# Fitting a helical minibinder to a bacterial transcriptional regulator

A histidine flanked by two tyrosines marked one end of the site on this target, a DNA-binding transcriptional regulator from Pseudomonadota. The rest was mostly helical, with aliphatic side chains bordered by charged ones.

Target sequence: MRSVRDTTLLLYEAKNHAEIQNRVLDEVYSTHKCYELIQSEFESFKKLEARNKRQEKLLSKAKEAATEVSSDVEAAD

Starting binder, a 90-residue minibinder: MRAARRAIRRLERLARRSRGERRRAIEEAALLTRALVEVAESQPPRRRRQAEEHIVYMARLYADGLYEEARRLHRLVLRRVRRVLEEARR

The two are predicted to dock like this:
């Protein structure tokens, strides 16, 4: 028997029990909001990771350029 | 609840255009959300709006092709609701 079908049948049985209805709806909404928040934070992390990778690349290029300048100065002496 | 019923009809249309595991997942989501509408119908406006927000959001995820995101939300809600209902039967 499918678990979704079992849960649906239990939900219909709960239709006449106000306390159970309240608990179910509270759980649905709280779960939904938690999920929404997690997804929002995950997207923010992806943006931050992309920004950090770009910064690391720029820093690496700056270090390479600085090293090249130092070598040129030493050789000119 | 008008937006919720529209969203469920959207899910049912999308399921008919889908195949295999994707179709089954969308059909299951429609089944659960129809049951949630019935539970919420007798509730105060605030609770009806909360249920409606969830149903509309889930339908939007599927319509936008965010199937894994929608499946994760569906499974999470299903697990939590089942726990509540099973505890209530004791």
């Amino acid at each position: 028997m499918r678990s979704v079908r079992d849960t649906t049948l239990l939900l219909y049985e709960a239709k006449n029990h106000a306390e159970i209805q309240n608990r179910v709806l509270d759980e649905v909404y709280s779960t939904h909001k938690c999920y929404e928040l997690i997804q929002s934070e995950f997207e923010s992390f992806k943006k931050l990771e992309a920004r950090n990778k770009r910064q690391e690349k720029l820093l690496s290029k700056a270090k390479e350029a600085a090293t090249e300048v130092s070598s040129d100065v030493e050789a000119a002496d | 609840m008008r937006a919720a019923r529209r969203a469920i009809r959207r899910l049912e249309r999308l399921a008919r255009r889908s195949r295999g595991e994707r179709r089954r997942a969308i059909e299951e989501a429609a089944l659960l959300t129809r049951a949630l509408v019935e539970v919420a119908e007798s509730q105060p406006p605030r609770r009806r709006r909360q249920a409606e927000e969830h149903i509309v959001y889930m339908a939007r995820l599927y319509a936008d092709g965010l199937y894994e995101e929608a499946r994760r939300l569906h499974r999470l809600v299903l697990r939590r609701v089942r726990r509540v209902l099973e505890e209530a039967r004791r």

The structures and binding effects described here were all computed, and none was measured. The starting design, the first lead, met the target mainly through its second, third and fourth helices.

## Step 1: R80H

With R80H, predicted binding held steady versus the current lead, which stayed in place. The arginine had formed a salt bridge with target E27. Histidine hydrogen-bonded to that glutamate and also touched target T31, apparently a fair exchange.

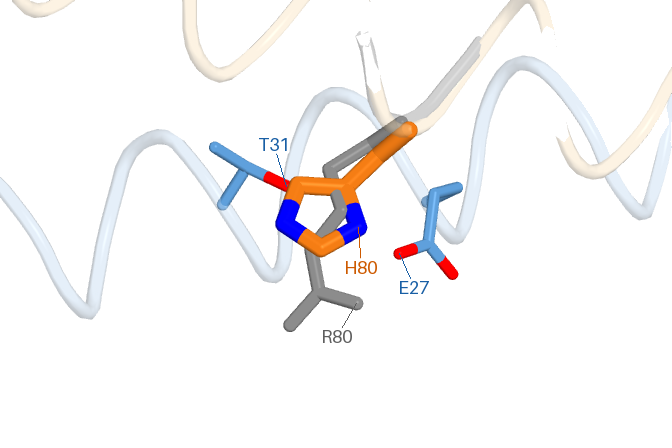
R80H beside target E27 and T31, with the old side chain gray, the new one orange and target residues blue. In every panel, a dashed line is a polar contact in that particular model; a bond that most other predictions lack is treated as absent in the text.

## Step 2: T33S, V39A and L78V

Together, T33S, V39A and L78V seemed to enhance predicted affinity greatly, and the variant became the current lead. Position 33 had no steady target contact before or after. A39 kept target L11 and Q21 but let go of L25, while V78 kept target V4 and released T7. Binder Q43 traded its hydrogen bond with target Q21 for one to the backbone of A18. Smaller side chains may have let the helices settle better, but no single substitution could be credited.

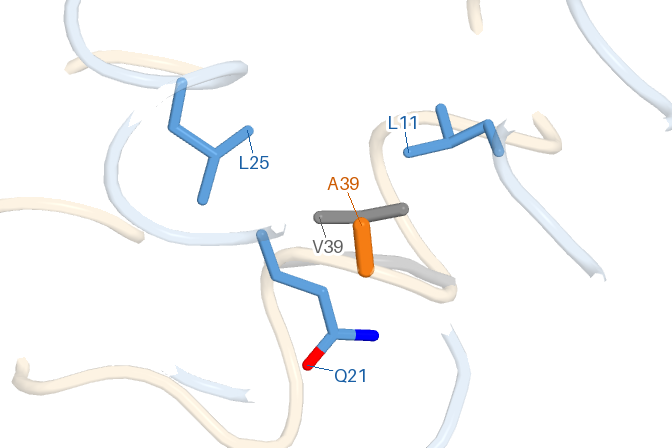
V39A with target L11, Q21 and L25.

## Step 3: A39R, A51I and Y57F

The variant carrying A39R, A51I and Y57F was computed to bind far less tightly than the current lead and was dropped. R39 extended to target Y12, K15 and L25 and hydrogen-bonded to Q21. I51 reached target L25 and V28, and F57 kept target H32 while trading E36 for Y35. However, binder A35 lost target T8, and binder A40 lost L25. The added bulk perhaps wedged the helices apart.

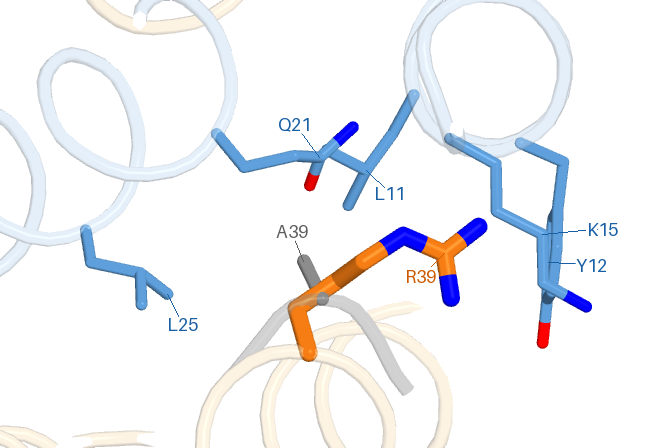
A39R among target L11, Y12, K15, Q21 and L25.

## Step 4: V77E

With V77E, modelled binding deteriorated, so valine stayed. It had rested against target V28 and T31, which glutamate only grazed. A carboxylate is costly to bury without a partner, and probably suited this largely nonpolar patch poorly.

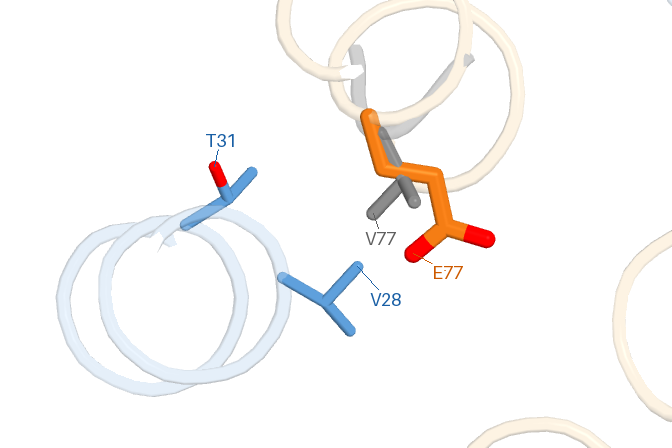
V77E near target V28 and T31.

## Step 5: L31S, R72V and V81I

Combining L31S, R72V and V81I appeared to diminish predicted affinity, and none was kept. Serine largely gave up the leucine's contact with target T8. V72 still met target Y35, and I81 added target V28 to T7 and V24. Binder A35 and A39 also lost target T8 and L11, respectively, so a loosened second helix was a plausible cause.

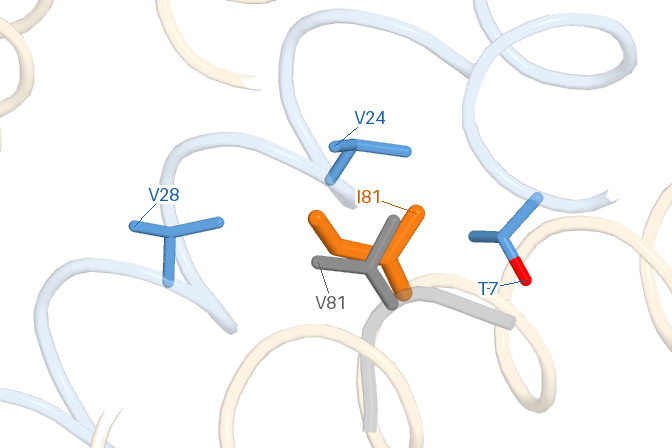
V81I with target T7, V24 and V28.

## Step 6: E28Q

The E28Q variant was predicted to bind less tightly than the current lead and was set aside. Glutamate had touched target M1 and V4 and hydrogen-bonded to the M1 backbone. Glutamine kept only V4. Since the two are nearly the same size, the charge probably helped hold the target's N-terminus.

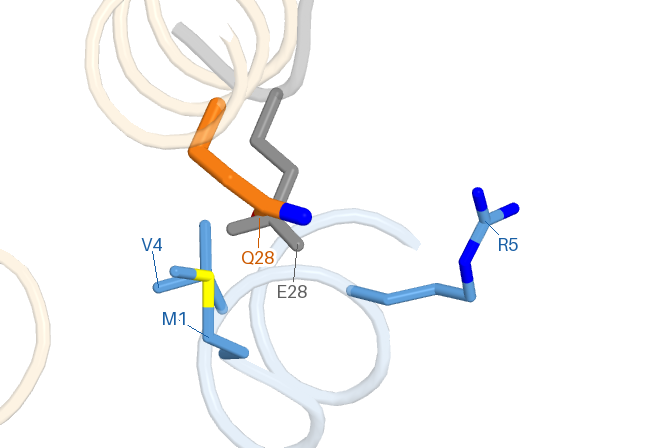
E28Q near target M1, V4 and R5.

## Step 7: R89F

With R89F, computed binding improved, and this variant became the current lead. Arginine had touched only target L10. The phenyl ring kept that contact and spread onto target E13, A14 and I20, likely covering nonpolar surface that the charged side chain had left open.

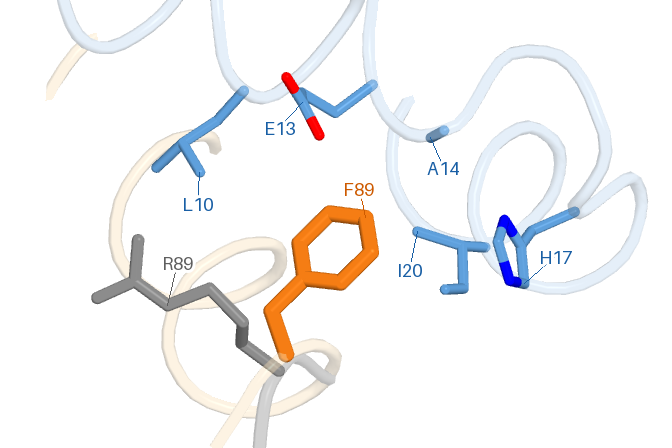
R89F with target L10, E13, A14, H17 and I20, the old binder laid onto the new pose.

## Step 8: E69R

E69R seemed to leave predicted affinity intact and was not adopted. The backbone hydrogen bond to target Y35 survived, while arginine added contacts with target Y35 and Q39 and a salt bridge to E43. Ion pairs at an interface's rim compete with water, which may explain why this one earned nothing.

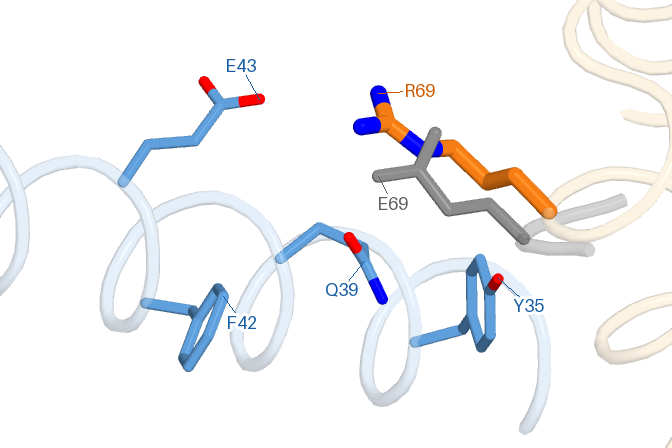
E69R with target Y35, Q39, F42 and E43.

## Step 9: E28D, A51K and R80Q

The complex with E28D, A51K and R80Q was modelled as much less tight than the current lead's, and the set was discarded. The shorter D28 paired with target R5 but lost M1, as glutamine had. K51 lay against target L25, which alanine had only brushed. Q80 still touched target E27 but lost the salt bridge and T31. Losing M1 echoed step 6, though the three effects could not be separated.

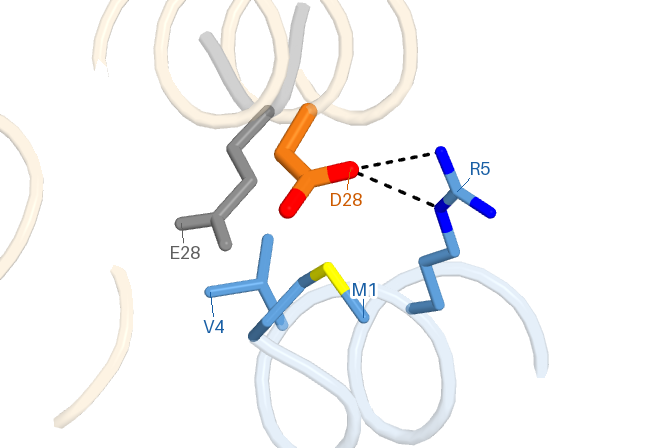
E28D near target M1, V4 and R5.

## Step 10: E53Q, R80K and A88I

With E53Q, R80K and A88I, predicted binding fell below that of the current lead, which was retained. Q53 escaped the like charge of target E36 but forfeited the salt bridge to K33. K80, though still positive, lost its bridge to target E27 and its contact with T31. I88 reached only target I20, as alanine had. The lost ion pairs may have contributed, although histidine had served at 80 without one.

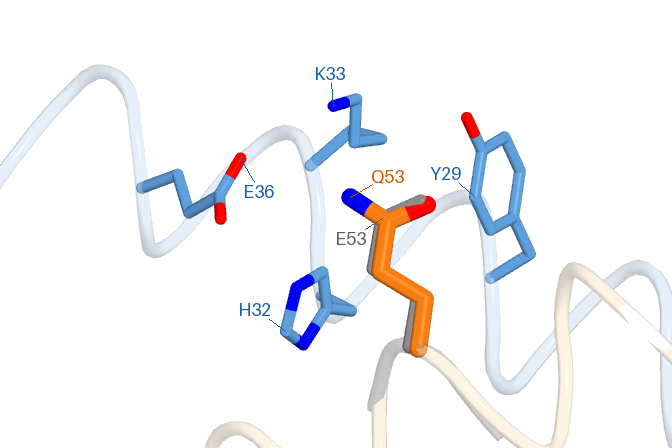
E53Q with target Y29, H32, K33 and E36.

## Step 11: R47V

R47V appeared to leave computed affinity unchanged, and arginine stayed. Valine kept target L25 but surrendered a hydrogen bond to N22 and a salt bridge to D26. Binder Q43 picked up a hydrogen bond to target N22, possibly compensating.

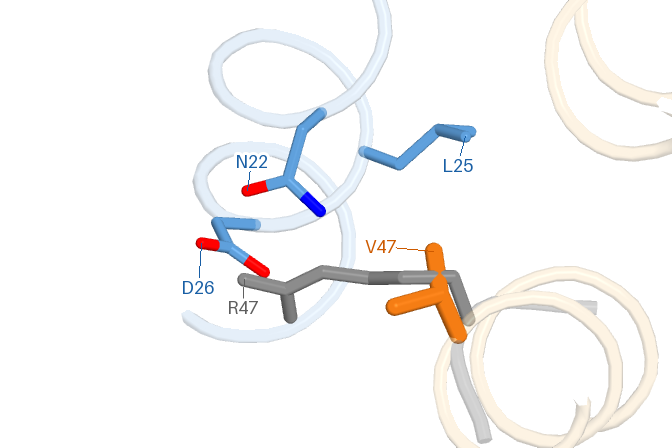
R47V with target N22, L25 and D26.

## Step 12: R79E

The R79E variant was predicted to bind about as tightly as the current lead and was not carried forward. Neither side chain had a steady target contact, which probably explains why reversing the charge mattered so little.

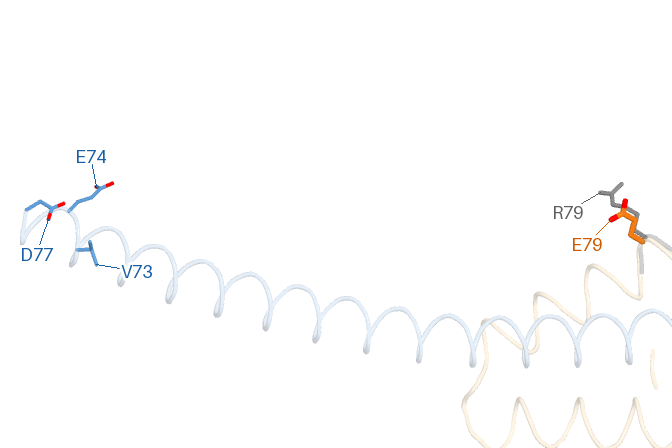
R79E with target V73, E74 and D77.

## Step 13: V84A

With V84A, modelled binding held steady, and the lead was unchanged. Valine had touched target R23, V24 and E27, whereas alanine scarcely reached R23. The contacts alone did not explain this tolerance.

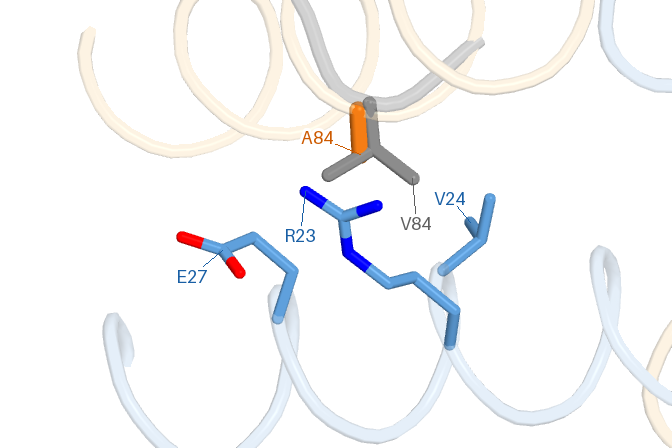
V84A with target R23, V24 and E27.

## Step 14: L31S, A35T and F89E

Together, L31S, A35T and F89E seemed to cut predicted affinity sharply, and all were dropped. S31 again withdrew from target T8, and T35 kept target T8 and L11 but lost Y12. E89 abandoned the ring's patch, only skimming target L10, and brought a negative charge to a spot near target E13. Binder E28 also lost target M1. Several useful contacts probably failed at once.

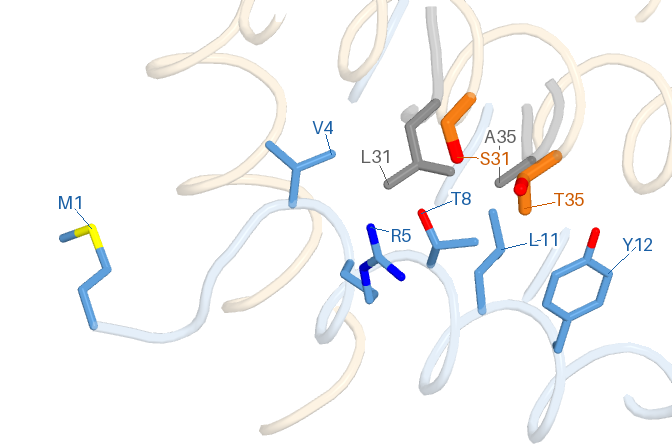
A35T and L31S with target M1, V4, R5, T8, L11 and Y12.

## Step 15: E38D

The E38D variant was expected to bind as tightly as the current lead, and glutamate was kept. Aspartate stayed against target Y12 and added a hydrogen bond to it, so either acid apparently suited this spot.

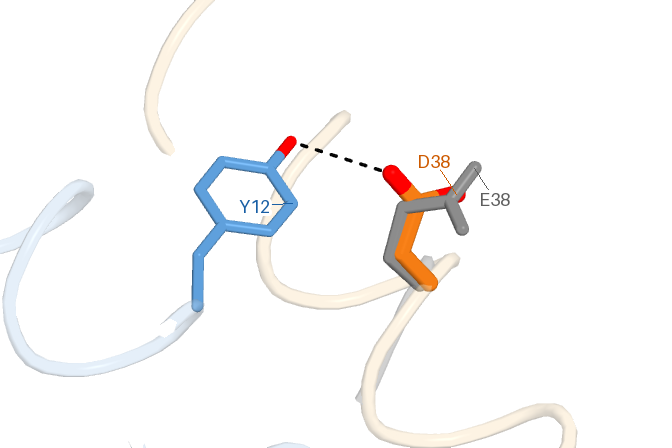
E38D beside target Y12.

## Step 16: L85N

With L85N, predicted binding deteriorated severely, and the substitution was rejected. Leucine had nestled among target L10, L11 and V24. The variant could not be placed reliably, so its contacts were unknown, but a polar amide would likely fit poorly in that hydrophobic pocket.

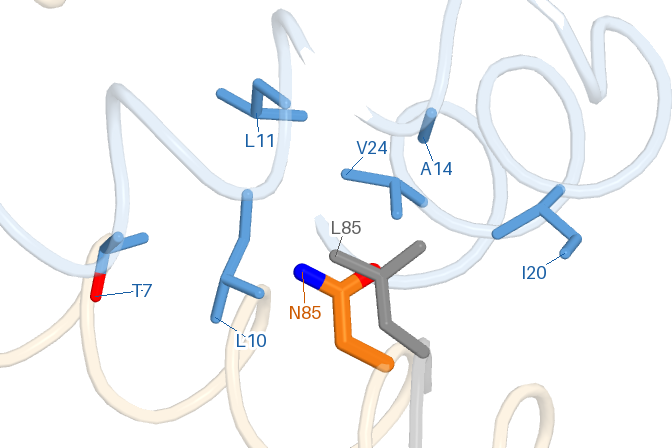
L85N with target T7, L10, L11, A14, I20 and V24.

## What this target wants from a binder

The best design was the lead from step 7, carrying T33S, V39A, L78V and R89F. It was predicted to bind far better than the start, with a confidently modelled interface.

Final sequence: MRAARRAIRRLERLARRSRGERRRAIEEAALLSRALVEAAESQPPRRRRQAEEHIVYMARLYADGLYEEARRLHRLVVRRVRRVLEEAFR

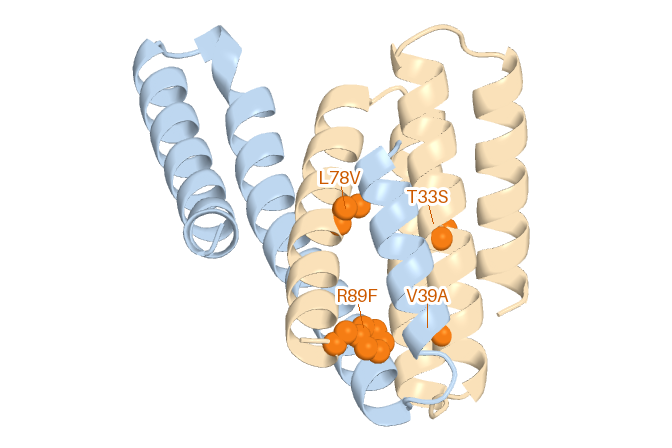
The whole final complex, with the target pale blue, the binder pale orange and side chains that differ from the start as orange spheres.

The predictions favored nonpolar side chains on the binder's fourth helix: valine at 77 against target V28 and T31, leucine at 85 among target L10, L11 and V24, and phenylalanine at 89 over target L10, A14 and I20. On the second helix they favored glutamate at 28, reaching the target's N-terminus. Leucine at 31 and compact residues at 35, 39 and 78 also looked preferable, though they were tested only in combinations. Binder H54 met target H32 in both the starting and final designs but was never varied.

Binder positions 38, 47, 69, 79, 80 and 84 each tolerated a substitution, and an added salt bridge at the rim brought no predicted gain. The predictions argued against polar or charged groups at the hydrophobic anchors, against neutralizing or probably shortening binder E28, and, more tentatively, against added bulk around 39 and 51.